Q: What is the target, and where is its site?

A: It is late endosomal/lysosomal adaptor and MAPK and MTOR activator 5, from Filarioidea. The site is a largely hydrophobic patch between a helix and neighbouring strands, bordered by charged residues.

Q: Here is the target sequence: MESQLEKLADEMVTKEQVKGVLCADESGLNVCSRGTLSNAAGDAAVNLLKLASNLEPSLPMSSIVIELTGIDGSALYMTKEGALTTAVHRIDRKSRDFD

The starting binder is this antibody Fv: VH: QVQLVQSGAEVKKPGSSVKVSCKASGGTFSKYVINWVRQAPGQGLEWMGGILPIDDTTNYAQKFQGRVTITADKSTSTAYMELSSLRSEDTAVYYCARHLSKSPGFAGTIGVWGQGTTVTVSS VL: QSVLTQPPSASGTPGQRVTISCSGSSSIIVFFDVNWYQQLPGTAPKLLIYDNDERLSGVPDRFSGSKSGTSASLAISGLQSEDEADYYCAAFDFFRRASVFGGGIKLTVL

Backbone model:
């Protein structure tokens, strides 16, 4: 049976603006992924958020968002809430171009 | 053109239940999520839950989990919301609202609204 | 307290441009698109803007939406008296797996 999280990820990638979705557990293990984000990205996202929390230890982890902006106008957003690290690759503006 | 027509106003005592209906016409019913949203007097909009009728999948706001039951009857194109153990703070207008587009889940845009059903809970 | 935060009120005079803001966490504003609803007194809400900046058919082009970072905005140019209403932002919350509405903002046209 497909998990609720996988169903949500499938729903998200039906939007043209959403290019990829990834969820990882605290160890960086991929819980689900769709589109442009691969299984390997989970460990990277968890580690980036851990490093970011060290830059400003007074911030709660749930208040930290990492945004990586691509020169193609897309962005990768990463955040953690509870035990789940989530990354979403999207284009902030709608585009008529298909990639 | 899709229209959502809701059942009439209700006056209820604390501790009872209310069941509001929402009949859809003018479009396909089964593949669109029907949401339930309430609004207490002078307050904002509060999402309660929704149903995707084709497979009866439901999604409830945590605040209402255990008190709300949302169902759908595909043969009549009608959704229902039942709220149990009513309290005075459940006095509100209850709206059904359909997603704008067909969607595999609950993250879609709420687009078409019913006229609302006033539920008054008083002793 | 709503997980989508809006100021409680705003005002403007006819012909002015007003901007109504909405902010929230990344799991709402950053991951999902924002929709905007108008509610005239005594009526059901009406969808104005979906997917951050798409006007629903029949909505005047003086209404526009945008999103930047953890904030979304509804702008109304050429303000008219019939624009006096409550305005709500809405989006889906990834971690709660729930739709959420902002607290609403009462726009008064002076």
């Amino acid at each position: 049976m497909e998990s609720q999280l996988e169903k949500l990820a499938d729903e998200m990638v039906t939007k043209e603006q959403v290019k990829g979705v990834l969820c990882a557990d605290e160890s960086g293990l991929n819980v689900c992924s769709r589109g442009t984000l691969s299984n390997a990205a989970g460990d990277a996202a968890v580690n980036l958020l851990k490093l970011a929390s060290n830059l400003e230890p007074s911030l709660p982890m749930s208040s930290i968002v990492i945004e990586l902006t691509g020169i193609d106008g897309s962005a990768l957003y990463m955040t953690k809430e509870g035990a789940l690290t989530t990354a979403v690759h999207r284009i902030d503006r709608k585009s008529r171009d298909f990639d | 053109q899709v229209q959502l027509v809701q059942s009439g106003a209700e006056v209820k005592k604390p501790g009872s239940s209310v069941k509001v209906s929402c009949k859809a016409s003018g479009g396909t019913f089964s593949k669109y999520v029907i949401n339930w949203v309430r609004q207490a007097p002078g307050q904002g909009l509060e999402w309660m839950g929704g149903i995707l009728p084709i497979d009866d999948t439901t999604n409830y706001a945590q605040k209402f989990q255990g008190r709300v039951t949302i169902t759908a009857d595909k043969s009549t194109s009608t959704a229902y919301m039942e709220l149990s153990s009513l309290r005075s703070e459940d006095t509100a207008v209850y709206y059904c609202a359909r997603h704008l587009s067909k969607s595999p889940g609950f993250a879609g845009t709420i687009g078409v609204w019913g006229q609302g059903t006033t539920v008054t809970v008083s002793s | 307290q709503s997980v989508l935060t809006q100021p409680p009120s705003a005002s403007g005079t006819p012909g002015q441009r007003v901007t109504i803001s909405c902010s929230g966490s990344s799991s709402i504003i950053v991951f999902f698109d924002v929709n905007w609803y108008q509610q005239l007194p005594g009526t059901a809400p009406k969808l104005l803007i979906y997917d951050n900046d798409e006007r629903l058919s029949g909505v005047p082009d003086r209404f526009s939406g945008s999103k930047s970072g953890t904030s979304a905005s509804l702008a109304i140019s050429g303000l008219q008296s019939e624009d006096e209403a409550d305005y709500y932002c809405a989006a889906f919350d990834f971690f709660r797996r729930a739709s959420v509405f902002g607290g609403g903002i009462k726009l008064t046209v002076l």

How should I read the results?

A: Every structure and binding effect here is computed, not measured. HC and LC mark the antibody's heavy and light chains, each numbered sequentially. Each round mutates the parent sequence, meaning the best design so far.

Q: What happens in round 1, with HC Y32H + LC F32L?

A: HC Y32, in CDR-H1, has no stable target contact, while LC F32, in CDR-L1, rests against target L8 and M12. Predicted binding is about unchanged, so the parent sequence stays. The leucine touches target M12 and K15, and LC F95 gains target L5. However, HC P104 and G108 lose target E11, and LC D51 loses its salt bridge to target K15. Gains and losses may cancel.

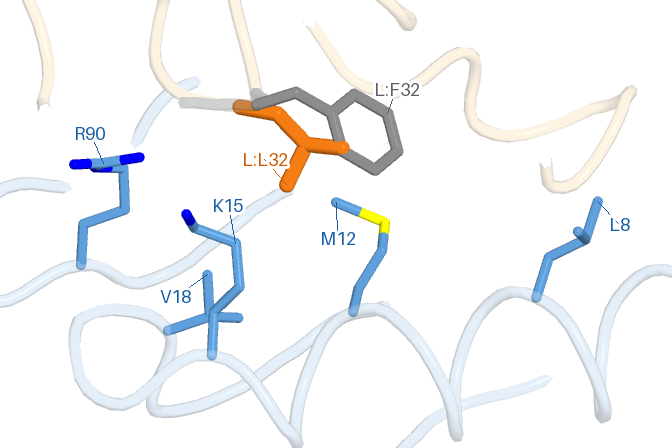
LC F32L, with the old side chain gray, the new one orange, and target L8, M12, K15, V18 and R90 blue. Dashes in these pictures mark polar contacts in a single prediction; the text goes by what most predictions agree on, which may be fewer bonds.

Q: And round 2, HC Y32H + LC I28N?

A: Neither HC Y32 nor LC I28, in CDR-L1, consistently touches the target. The pair is predicted to boost binding, and both mutations enter the parent sequence. The new residues make no lasting contact either, and HC G108 loses its backbone hydrogen bond to target E11, so the contacts don't explain the gain.

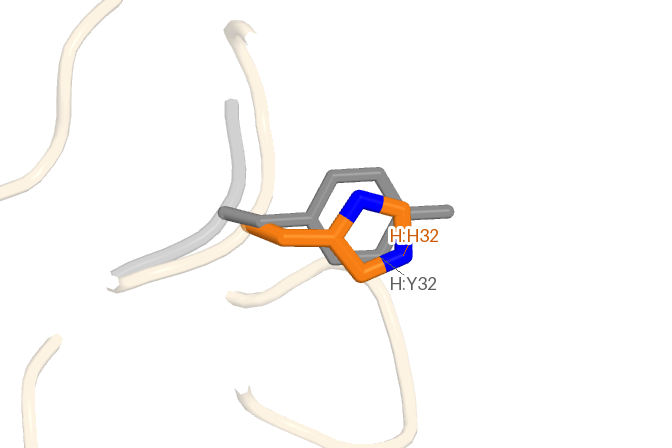
HC Y32H, with no target residue near enough to draw.

Q: What does LC D33Y do in round 3?

A: This CDR-L1 aspartate forms salt bridges with target K15 and R90. Tyrosine is predicted to diminish binding sharply, and the antibody cannot be reliably placed. A bulky, neutral ring is probably a poor substitute for a carboxylate between positive charges.

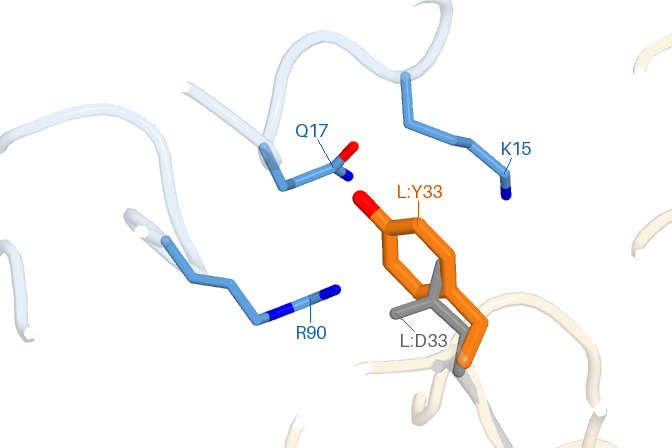
LC D33Y overlaid on the earlier pose, beside target K15, Q17 and R90.

Q: What about LC F31Q in round 4?

A: LC F31, in CDR-L1, lies across target T79, T86 and V88, with a backbone hydrogen bond to target R90. The prediction is greatly diminished binding, with no dependable pose. Polar glutamine likely covers this strand surface less well than a flat, hydrophobic ring.

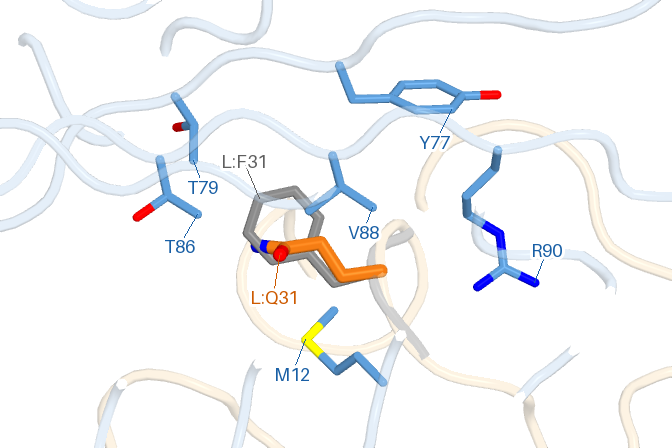
LC F31Q overlaid on the earlier pose, near target T79, T86, V88 and R90.

Q: How does round 5 go, with LC D51T + LC F95D?

A: LC D51, in CDR-L2, forms a salt bridge with target K15, and LC F95, in CDR-L3, leans on target E81. Together the mutations are predicted to diminish binding severely, leaving the pose uncertain. Removing the salt bridge or putting an acid beside target E81 could each be responsible.

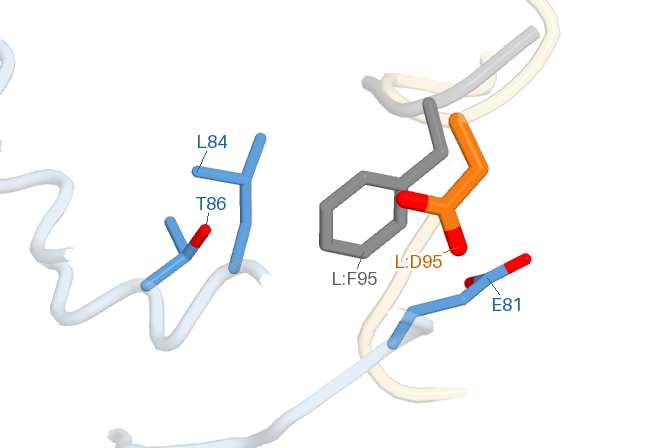
LC F95D overlaid on the earlier pose, near target E81, L84 and T86.

Q: And LC F31I + LC F94E in round 6?

A: LC F31 covers the target's strands, while LC F94, in CDR-L3, nestles among target L5, L8, M12, C23 and T86. Modelled binding is much diminished, and no trustworthy arrangement emerges. Burying a charge in that hydrophobic pocket is plausibly costly, though the isoleucine may contribute too.

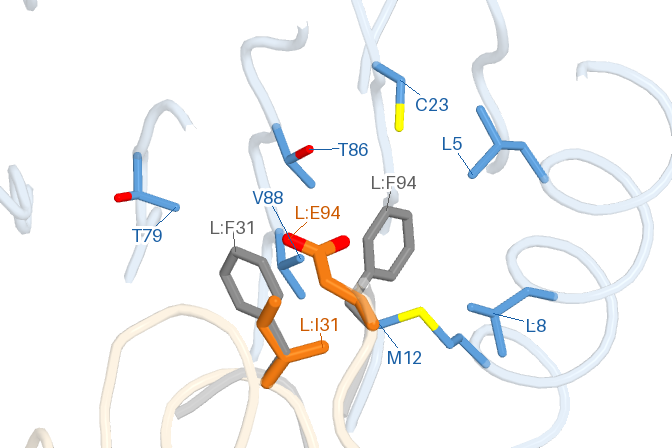
LC F31I + LC F94E overlaid on the earlier pose, among target L8, M12, C23, T86 and V88.

Q: Round 7 is LC F94Y. What follows?

A: The phenylalanine occupies that same pocket, by target M12 and C23. Adding just a hydroxyl is predicted to diminish binding drastically. There is no reliable pose to inspect, but the pocket may lack the room or the hydrogen-bond partner that a hydroxyl needs.

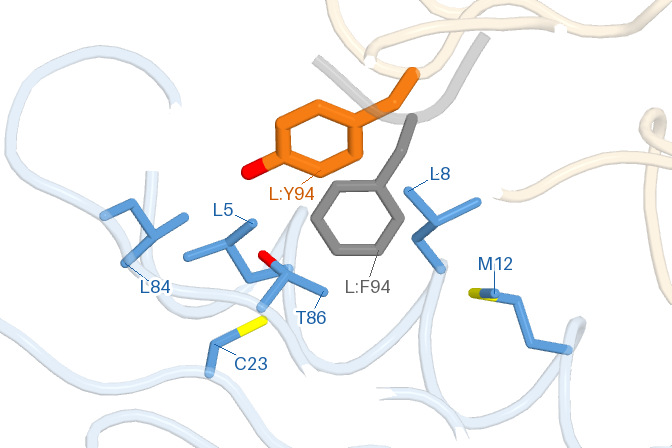
LC F94Y among target L5, L8, M12, C23, L84 and T86.

Q: What comes of LC D33E + LC F95V in round 8?

A: LC D33 pairs with target K15 and R90, and LC F95 touches target E81. Binding is predicted to diminish steeply, with the placement unresolved. Glutamate keeps the charge but may reach too far, or valine may cover too little surface; the effects can't be separated.

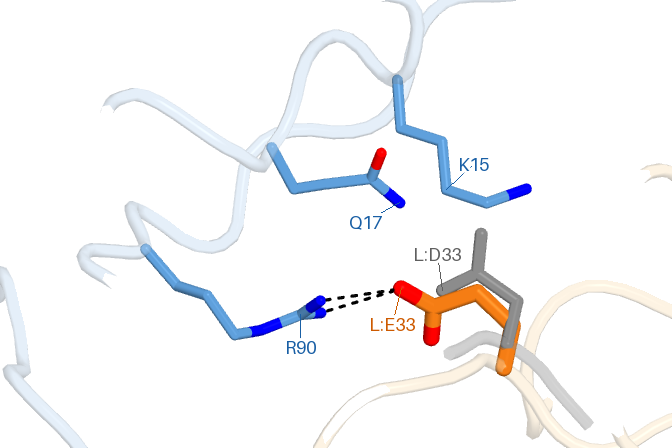
LC D33E beside target K15, Q17 and R90.

Q: And round 9, LC F32Y?

A: The original ring sits against target L8 and M12. Tyrosine greatly diminishes predicted binding. It keeps target M12 but loses L8. LC F31 and R97 pick up target M12 and L8 respectively, while HC S103 loses its hydrogen bond to target E11 and LC F94 leaves target T86. The hydroxyl may unsettle the packing around it.

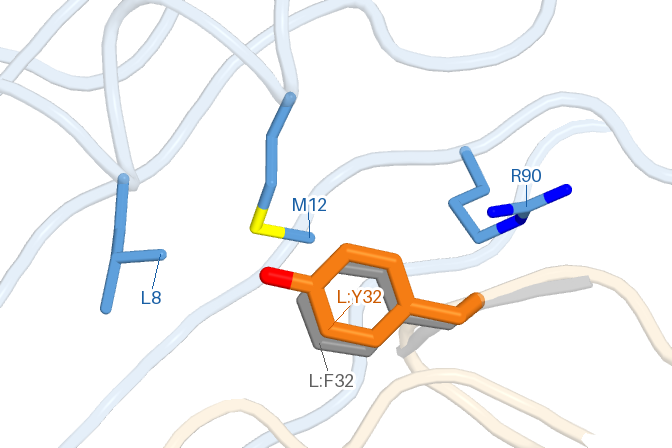
LC F32Y beside target L8, M12 and R90.

Q: What does LC F31I do alone, in round 10?

A: The phenylalanine spans target T79, T86 and V88. Isoleucine is predicted to diminish binding, so the round 2 parent sequence still stands. It retains only target V88 and the backbone bond to R90. LC S27 gains a hydrogen bond to target E81, and LC S26 loses target V65. A smaller, branched side chain apparently cannot match the ring's reach.

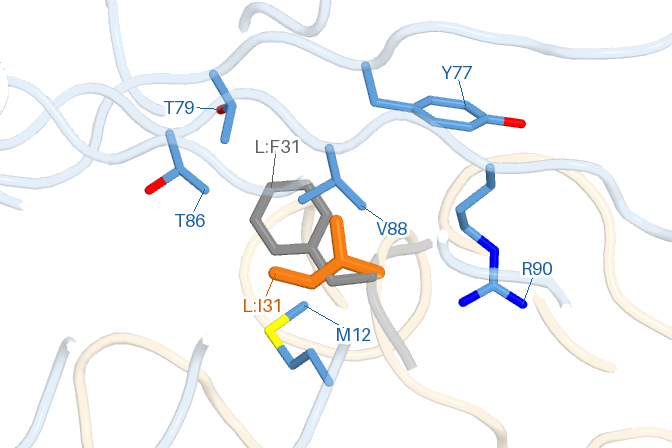
LC F31I near target Y77, T79, T86, V88 and R90.

Q: How about HC G105E + LC F95R in round 11?

A: HC G105, in CDR-H3, only grazes target E11, and LC F95 rests on target E81. This pair is predicted to diminish binding heavily and yields no credible pose. Glutamate might repel target E11 or strain the loop. Arginine could pair with target E81, but may suit nearby L84 poorly.

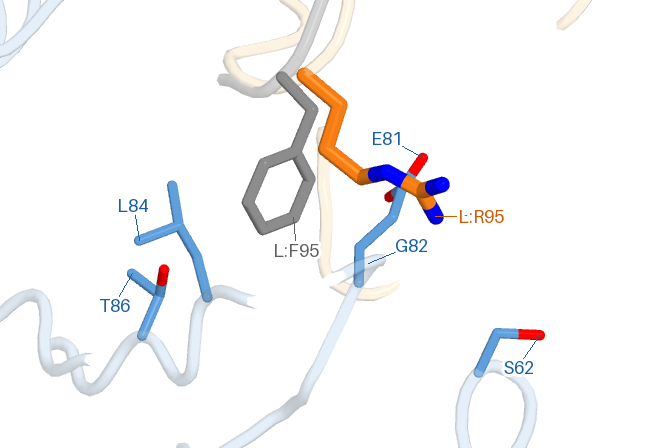
LC F95R overlaid on the earlier pose, near target E81, L84 and T86.

Q: And LC F32L alone, in round 12?

A: LC F32 still touches target L8 and M12. Here leucine is predicted to boost binding, and it joins the parent sequence. It contacts target M12 and K15. HC P104, F106 and A107 gain packing against target T14, E11 and K15 respectively. Meanwhile, target E11 loses the HC S103 hydrogen bond and HC A107 packing, and LC S26 loses target V65.

The smaller side chain may let CDR-H3 settle along the helix. This design differs from the round 1 variant only by LC I28N, which suggests that residues without direct contacts matter too.

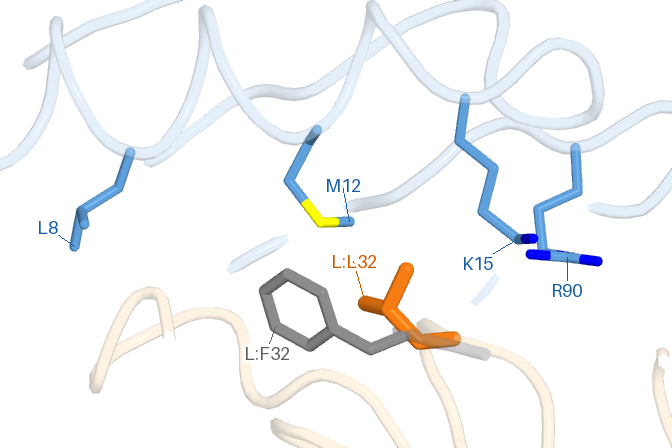
LC F32L beside target L8, M12, K15 and R90.

Q: What does round 13, LC L32I, show?

A: The leucine lies against target M12 and K15. Its isomer is predicted to diminish binding sharply. Isoleucine holds only target M12, and LC R97 stops packing against target E11, though LC S26 gains a hydrogen bond to target E81. Branching next to the backbone probably fits badly, so shape seems to matter as well as hydrophobicity.

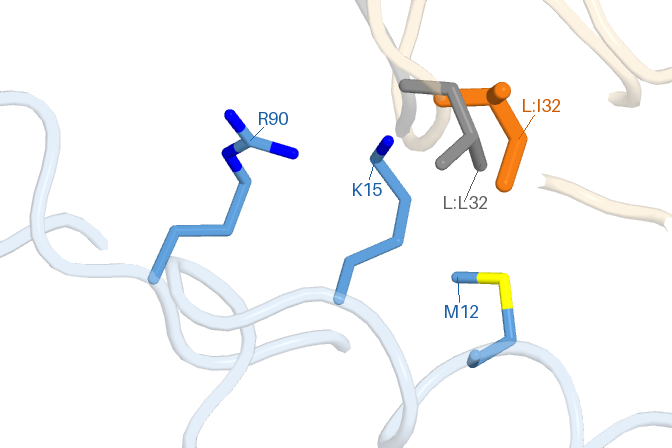
LC L32I beside target M12, K15 and R90.

Q: Round 14 puts LC F31I into the current parent sequence. What happens?

A: The ring now covers target Y77, T79, T86 and V88. Once again, predicted binding is diminished. Isoleucine touches target M12 and V88 and keeps the backbone bond to R90. HC A107 regains packing against target E11, but target K15 loses LC D33 packing and the LC D51 salt bridge, and LC F94 loses target T86. Broad strand coverage seems valuable in both backgrounds.

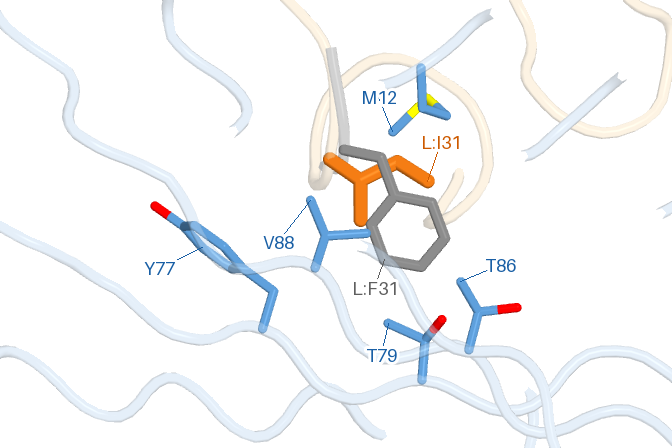
LC F31I near target M12, Y77, T79, T86 and V88.

Q: What about LC F94M in round 15?

A: The phenylalanine contacts target L8, M12, C23 and T86. Methionine boosts predicted binding and is carried forward. It touches just target M12 and T86, so added contacts aren't the explanation. Perhaps its flexible, nonpolar chain fits with less strain, without the polar group that tyrosine or glutamate brings.

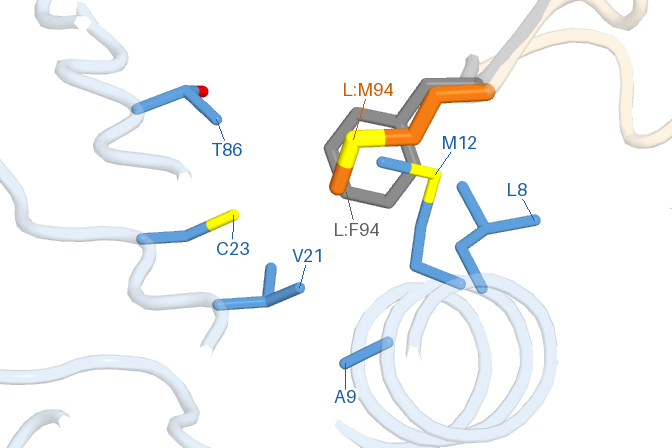
LC F94M among target L8, A9, M12, V21, C23 and T86.

Q: And round 16, LC L32K + LC E54L?

A: LC L32 touches target M12 and K15, while LC E54, in CDR-L2, lies against target K94 and forms a salt bridge with it. The combination is predicted to diminish binding greatly, with no convincing pose, and is dropped. Lysine may be repelled by target K15 and R90, and leucine cannot form the salt bridge; either could matter.

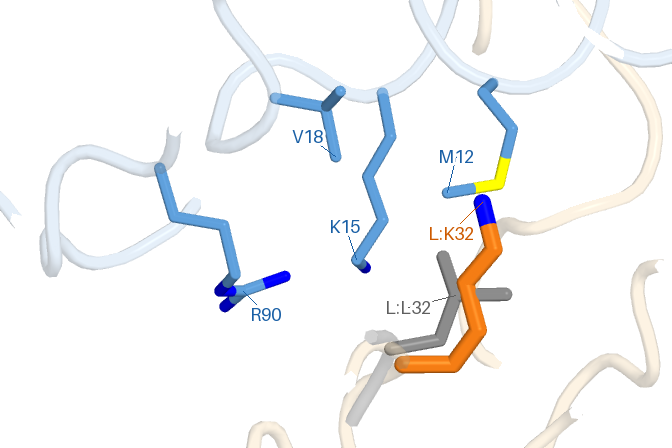
LC L32K overlaid on the earlier pose, near target M12, K15, V18 and R90.

Q: Which design is best overall?

A: The round 15 design, carrying HC Y32H + LC I28N + LC F32L + LC F94M. Together these are predicted to boost binding greatly over the start, with a confidently modelled interface. Its sequence is: VH: QVQLVQSGAEVKKPGSSVKVSCKASGGTFSKHVINWVRQAPGQGLEWMGGILPIDDTTNYAQKFQGRVTITADKSTSTAYMELSSLRSEDTAVYYCARHLSKSPGFAGTIGVWGQGTTVTVSS VL: QSVLTQPPSASGTPGQRVTISCSGSSSNIVFLDVNWYQQLPGTAPKLLIYDNDERLSGVPDRFSGSKSGTSASLAISGLQSEDEADYYCAAFDMFRRASVFGGGIKLTVL

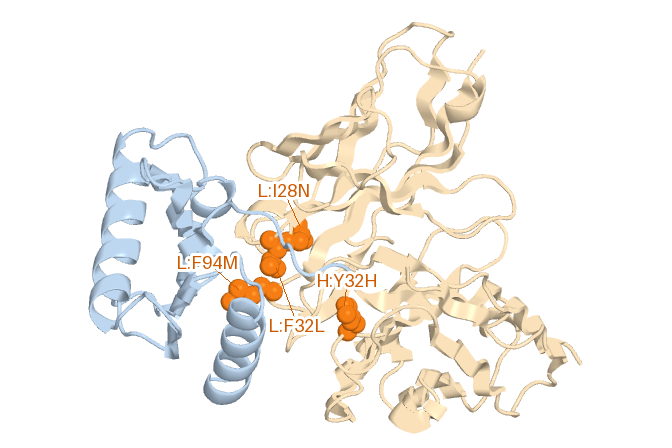
The final complex, with the target pale blue, the binder pale orange, and side chains that differ from the start as orange spheres.

Q: What does this target want from a binder?

A: The predictions favor a closely fitted hydrophobic centre: phenylalanine at LC 31 across the strands, leucine at LC 32 against target M12 and K15, and methionine at LC 94 against target M12 and T86. Beside it, they favor aspartate at LC 33, pairing with target K15 and R90.

LC D51 and E54 meet target K15 and K94, and LC F95 touches target L84. These look worth keeping, although they are only mutated in combinations. The final model also has HC F106 and A107 making backbone hydrogen bonds to target E11, which pairs with LC R97. HC T28, R98, L100 and K102 and LC Y50 hold the target's tail, D97 to D99, though no round tests those residues.

The predictions argue against hydroxyls, amides or charges in the hydrophobic centre, isoleucine at LC 31 or 32, and removing the acids that face the target's positive rim.